# A nanobody against a Eubacteriales pyridoxamine 5'-phosphate oxidase family protein

Target sequence: MLNESVVKLLKEGMWDLATCADGEPNVVPVAFKDVTEDGKLVVGDVFLETTLNNIKANDGKIAISVYDAQNLEGYQIKGTAQYVTEGEIVDTFKAMVEEMFNGAATAKGALIITPEKVIVTTPGADNKKEI

Starting nanobody: EVQLVESGGGLVQAGGSLRLSCAASGFTFSIYRFGWYRQAPGKQRVVVASISLFGSADYANSVKGRFTISRDNAKNTVYLQMNSLKPEDTAVYYCARSSALRSTIPDSWGQGTQVTVSS

Predicted structure:
Amino acid sequence: MLNESVVKLLKEGMWDLATCADGEPNVVPVAFKDVTEDGKLVVGDVFLETTLNNIKANDGKIAISVYDAQNLEGYQIKGTAQYVTEGEIVDTFKAMVEEMFNGAATAKGALIITPEKVIVTTPGADNKKEI
Amino acid sequence: EVQLVESGGGLVQAGGSLRLSCAASGFTFSIYRFGWYRQAPGKQRVVVASISLFGSADYANSVKGRFTISRDNAKNTVYLQMNSLKPEDTAVYYCARSSALRSTIPDSWGQGTQVTVSS
Repeated sequence: MLNESVVKLLKEGMWDLATCADGEPNVVPVAFKDVTEDGKLVVGDVFLETTLNNIKANDGKIAISVYDAQNLEGYQIKGTAQYVTEGEIVDTFKAMVEEMFNGAATAKGALIITPEKVIVTTPGADNKKEI
Repeated sequence: EVQLVESGGGLVQAGGSLRLSCAASGFTFSIYRFGWYRQAPGKQRVVVASISLFGSADYANSVKGRFTISRDNAKNTVYLQMNSLKPEDTAVYYCARSSALRSTIPDSWGQGTQVTVSS
């Protein structure tokens, strides 16, 4: 379960989403994202190609980095992603992307991410601790 | 035109409950964050609760365990269930929306509803 500090930073910050397949890492920033009531992380798919291929090839494994440079607070969230192409989450991301791009783009689907491990990544006594 | 209209305020005895509603219109409800804010006389307007697109809620420490924010996308309505009310909860309560893509700073406000908690 994500604690309040982690959830706050996830809602306020940009996420860097990391995936890997065949020993080849990939990382991309994602802006269409949210935390659900039950603690899932969701990402709208507008331009995710390599990321989706890696998720398919590597049992859904992902990591997310988020940090606040002003307060020197950061976390790595590891988890498992599932890709979906229909449902309320997808419909919401479609509407959001369409509004942002004035109808010139939309979301193709969404990642639903179950967090499994949270690691403190900023300097201090708790650096590298799993929380 | 973006509209947020609060209702459900009133006078209640300490220990009582109220449910505030915020009816939204003029925009796509489901893609925005919402919050309840309050302003006591002579004080700054402060956040009480906020809710993300998909229902993740945050609360001010002073109201945790007593207040619950929720949203109903089918009804374009945000709610604040206020239980175990205290005299210090007396304030004008405002509904606000925020962009999910930018900061948490509200871009639209309702006109507010008065909540008065008597001893």

The site on this oxidase family protein has three parts. A strand and the adjoining loop run from D34 to E37, beside a hydrophobic patch formed by V42, I89, T92 and F93. One helix presents the charged residues E4, K8, K11 and E12. Another offers A95, M96, E99 and M100, near the loop residue F32. The nanobody lays CDR2 along the strand, sets CDR1 and CDR3 against the methionine-bearing helix, and meets the charged helix with polar side chains.

Structures and outcomes alike are computed, not measured: every verdict on binding comes from evaluating a predicted interface. Numbering is sequential along each chain and follows no antibody scheme. All mutations are in the nanobody, and each variant is built from and compared with the incumbent, the best design so far.

## The charged helix and its neighbours

A57E+D58Y, in CDR2, is predicted to diminish binding. Binder D58 forms a salt bridge with target K11, whereas tyrosine only grazes K8 and K11. The new glutamate sits near target E37, and binder S56 loses a hydrogen bond to K11. Charge repulsion and poorer polar pairing with the lysine are both plausible costs.

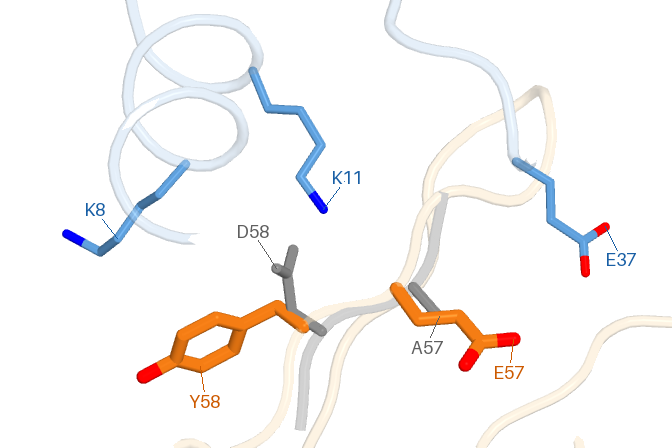
D58Y and A57E are shown with target K8, K11 and E37, with old side chains gray, new ones orange and target residues blue. Dashes in these pictures mark polar contacts in a single prediction; only those that persist from model to model count as bonds in the text.

T104I, in CDR3, leaves predicted affinity about level. Isoleucine rests against target E12, which threonine hardly reaches, but nonpolar contact with a charged residue apparently adds little.

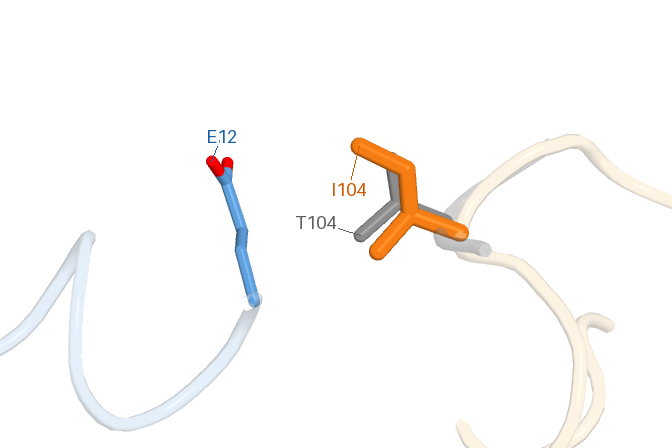
T104I is shown beside target E12.

With G55S+D58T, predicted affinity holds steady. In CDR2, serine makes fuller contact with target E37, and threonine replaces the salt bridge to target K11 with a hydrogen bond. Binder L53 also settles against target D34. A neutral polar partner may be enough for K11, although the added contacts could mask a loss. The starting design remains the incumbent.

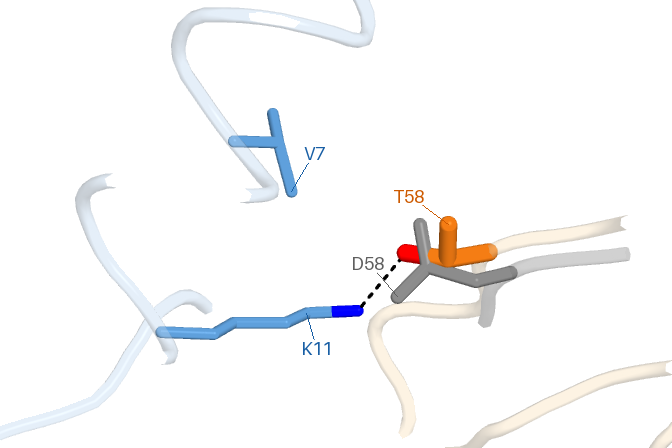
D58T is shown with target V7 and K11.

## CDR1 and the methionine surface

Predicted affinity falls sharply with I31H+Y32P+A57W. In the incumbent, I31 of CDR1 lies against target A95, M96 and E99, while binder Y32 and A57 only brush the target. The variant cannot be placed reliably, so its contacts offer no explanation. Lost hydrophobic contact, a loop distorted by proline and tryptophan's bulk in CDR2 are all possibilities.

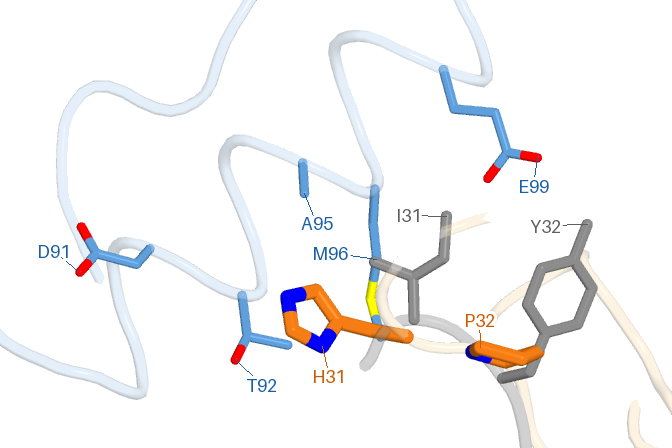
I31H and Y32P are shown with target D91, T92, A95, M96 and E99.

Y32N+R33D+L101V is predicted to diminish binding. In CDR1, R33 donates a hydrogen bond to the backbone of target K11, whereas neither N32 nor D33 keeps a lasting contact. In CDR3, valine retains leucine's target partners F32, M96 and M100. Binder L53 gains contact with target D34, but S56 loses a hydrogen bond to K11. The lost bonds may outweigh any relief from removing R33's positive charge near target K33.

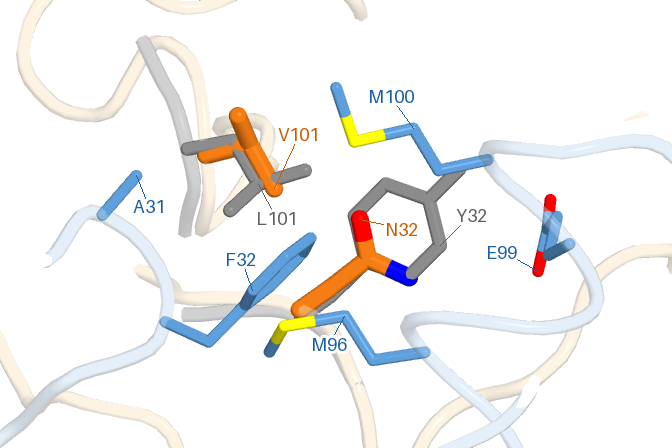
L101V and Y32N are shown with target A31, F32, M96, E99 and M100.

## The strand, the hydrophobic patch and their flanks

F54T+A100L+L101I brings a large fall in predicted affinity. F54 of CDR2 lies across target D34 and T36 and reaches V42, I89, T92 and F93. Threonine hydrogen-bonds to the strand and still touches T36, but leaves the patch uncovered and loses the backbone bond with target E37. The CDR3 replacements stay on the methionine surface. Elsewhere, binder R33 and S52 lose bonds to the target backbone while S103 gains one. Removing the ring is a likely cause, though this variant does not isolate it.

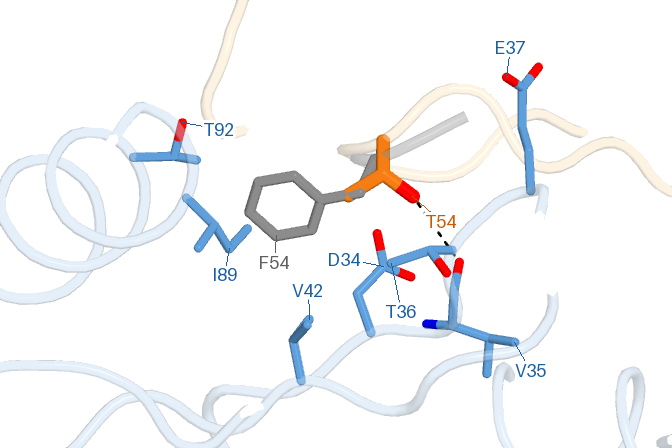
F54T is shown with target D34, V35, T36, E37, V42, I89 and T92.

I31T+G55E+S56R is predicted to diminish binding greatly. Threonine keeps contact with target A95 and M96 but gives up E99. In CDR2, glutamate brings a negative charge near target E37, while arginine spreads over target V7, K11 and V35 through E37 without serine's side-chain hydrogen bond. Repulsion, crowding or the smaller residue at 31 could each contribute; a broader footprint need not be a better fit.

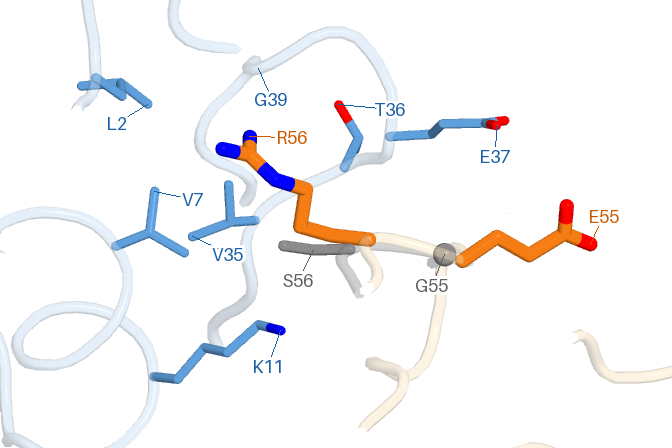
S56R and G55E are shown with target residues including V7, K11, V35, T36 and E37.

Y32W makes no appreciable difference to predicted binding. The CDR1 tyrosine only skims target E99, and the larger ring finds no stable partner.

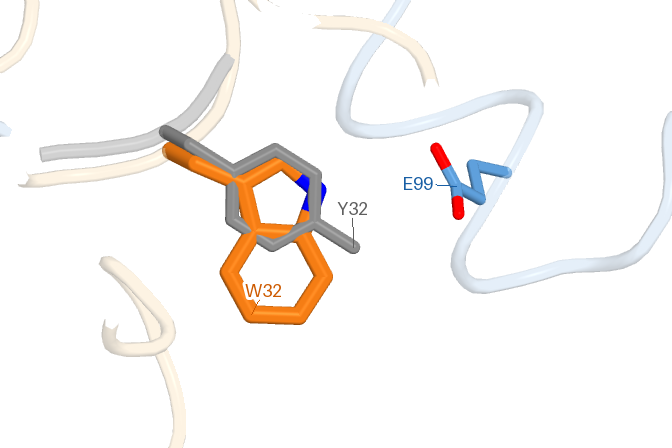
Y32W is shown with target E99.

For F54M+A100F, predicted affinity falls. Methionine keeps the same target neighbours and backbone bonds as F54, and the new CDR3 phenylalanine touches target F32 as well as M96. These contacts do not explain the decline. A flexible chain may fill the patch less well than a rigid ring, or position 100 may tolerate little bulk.

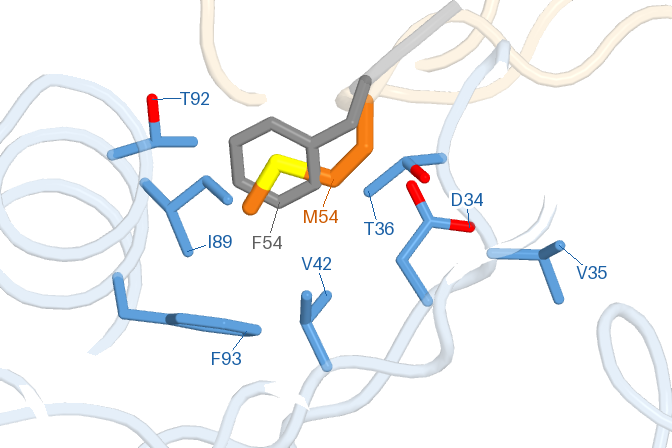
F54M is shown with target D34, V35, T36, V42, I89, T92 and F93.

## The rim of the site

S30K, in CDR1, is predicted to boost binding. Lysine leans on target T92, which serine scarcely reaches. Its length probably helps, and its charge may suit a helix that also carries E88 and D91. This variant replaces the starting design as the incumbent.

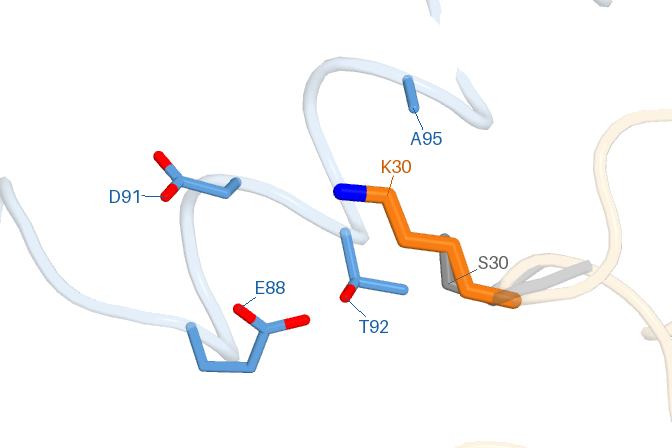
S30K is shown with target E88, D91, T92 and A95.

Predicted affinity rises with S56A+S103P. In CDR2, alanine gives up the side-chain hydrogen bond to target K11 but keeps the backbone bond and the contact with target V35. In CDR3, proline meets target E12, where serine had no consistent contact, and may stiffen the loop. Binder K30 now forms a salt bridge with target E88, and Y32 a hydrogen bond with target E99, although binder R33 comes near the like charge of K11. Neither mutation can be credited alone, and both join the incumbent.

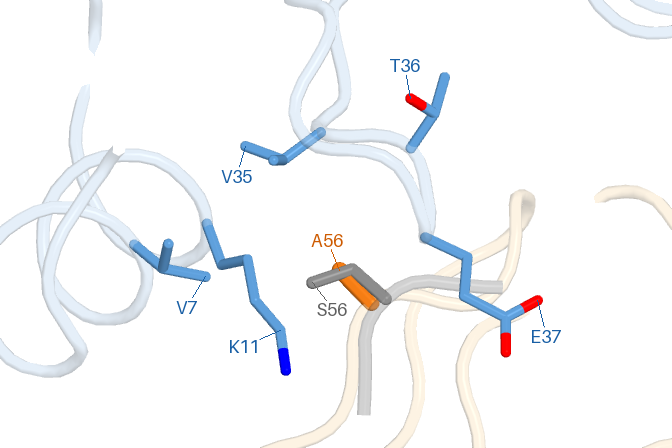
S56A is shown with target V7, K11, V35, T36 and E37.

## CDR2 along the strand

F54Y lowers predicted affinity. Tyrosine covers the same patch and hydrogen-bonds to the backbone of target I89, but the residue's backbone bond to target D34 is lost. New contacts from binder R33 to target K33, and from D58 and Y59 to target E4, do not compensate. Since only a hydroxyl is added, the likely cost is burying a polar group or shifting the loop to accommodate it.

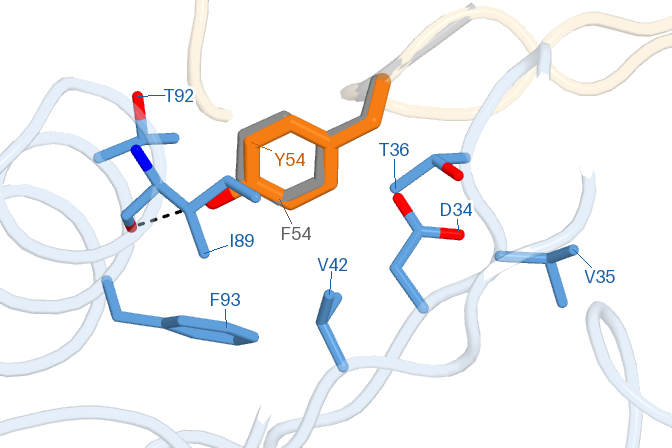
F54Y is shown with target D34, V35, T36, V42, I89, T92 and F93.

G55A leaves predicted binding essentially unchanged. The added methyl group makes fuller contact with target E37, without evident benefit.

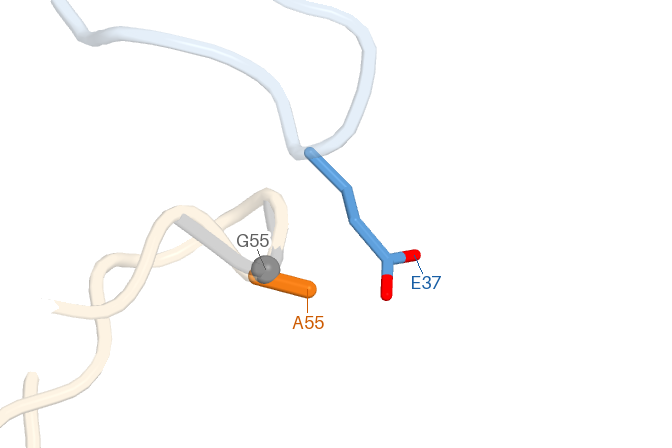
G55A is shown beside target E37.

S50T+L53V+D58T is predicted to boost binding. T50 keeps serine's hydrogen bond to target K11 and adds one through its backbone. V53 preserves leucine's backbone bond to target D34 and its contact with M96. T58 trades the K11 salt bridge for a hydrogen bond and lies against target K8, while binder A56 closes in on K11. A better fit around this lysine may explain the gain, though individual contributions are unresolved. All three mutations are carried forward.

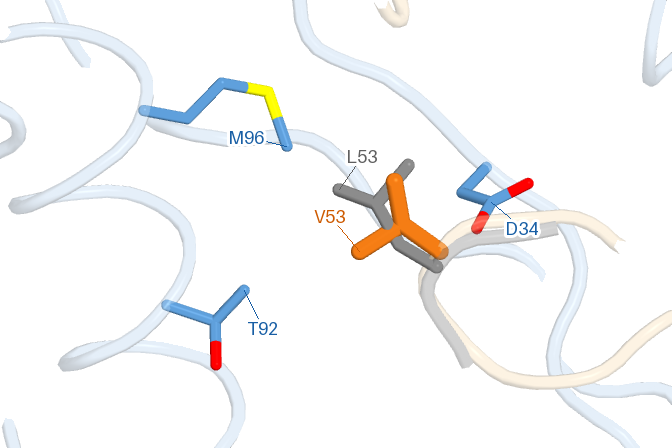
L53V is shown with target D34, T92 and M96.

With G55S, predicted affinity stays about the same. Glycine lightly touches target V35 and E37, and serine sits more fully against E37. As with alanine, this seems to add little, and the incumbent stands.

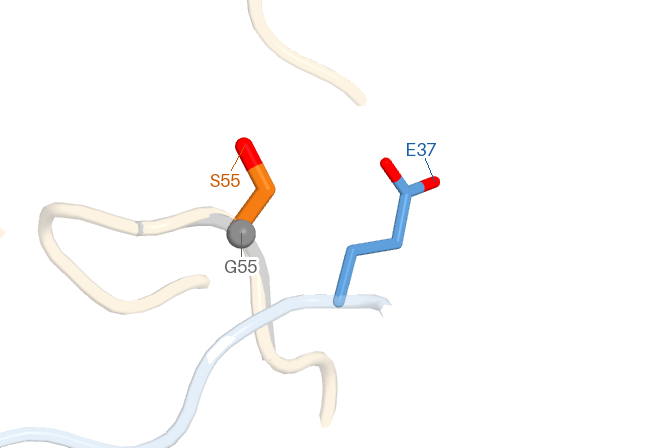
G55S is shown beside target E37.

## The whole interface

The best design overall carries S30K+S50T+L53V+S56A+D58T+S103P. It ranks far above the start in predicted binding, and its interface is modelled with confidence.

Final nanobody: EVQLVESGGGLVQAGGSLRLSCAASGFTFKIYRFGWYRQAPGKQRVVVATISVFGAATYANSVKGRFTISRDNAKNTVYLQMNSLKPEDTAVYYCARSSALRPTIPDSWGQGTQVTVSS

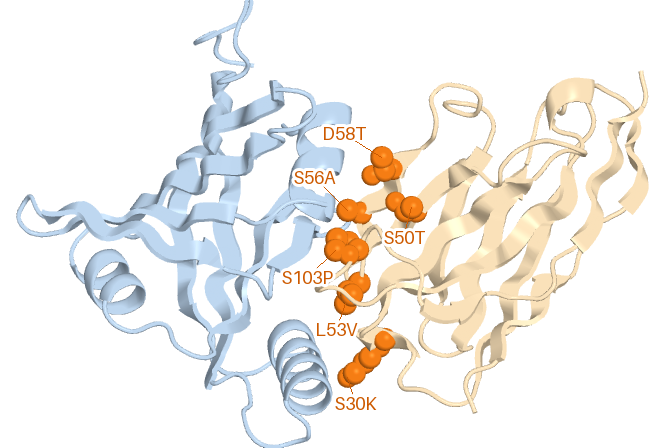
The final complex is shown with the target pale blue, the binder pale orange and the side chains that differ from the start as orange spheres.

The predictions favor a CDR2 that hydrogen-bonds along target D34 to E37 through binder positions 52 to 54 and places phenylalanine at 54 in the hydrophobic patch. Around target K11, they favor compact residues: threonines at 50 and 58 and alanine at 56, with R33 holding the target backbone. A salt bridge from 58 appears dispensable when hydrogen bonds remain.

Nonpolar binder residues I31, V53, A100 and L101 cover the methionine surface. At the rim, binder K30 and K64 pair with target E88 and E4, and P103 meets target E12. Position 55 tolerates small neutral residues, 32 tolerates tryptophan and 104 isoleucine.

The clearest change to avoid is tyrosine at 54. Other warnings come from combined mutations and are less certain: threonine or methionine at 54, acids at 55 or 57 near target E37, bulky residues at 56 to 58 or 100, polar replacements for I31, proline at 32 and charge reversal at 33.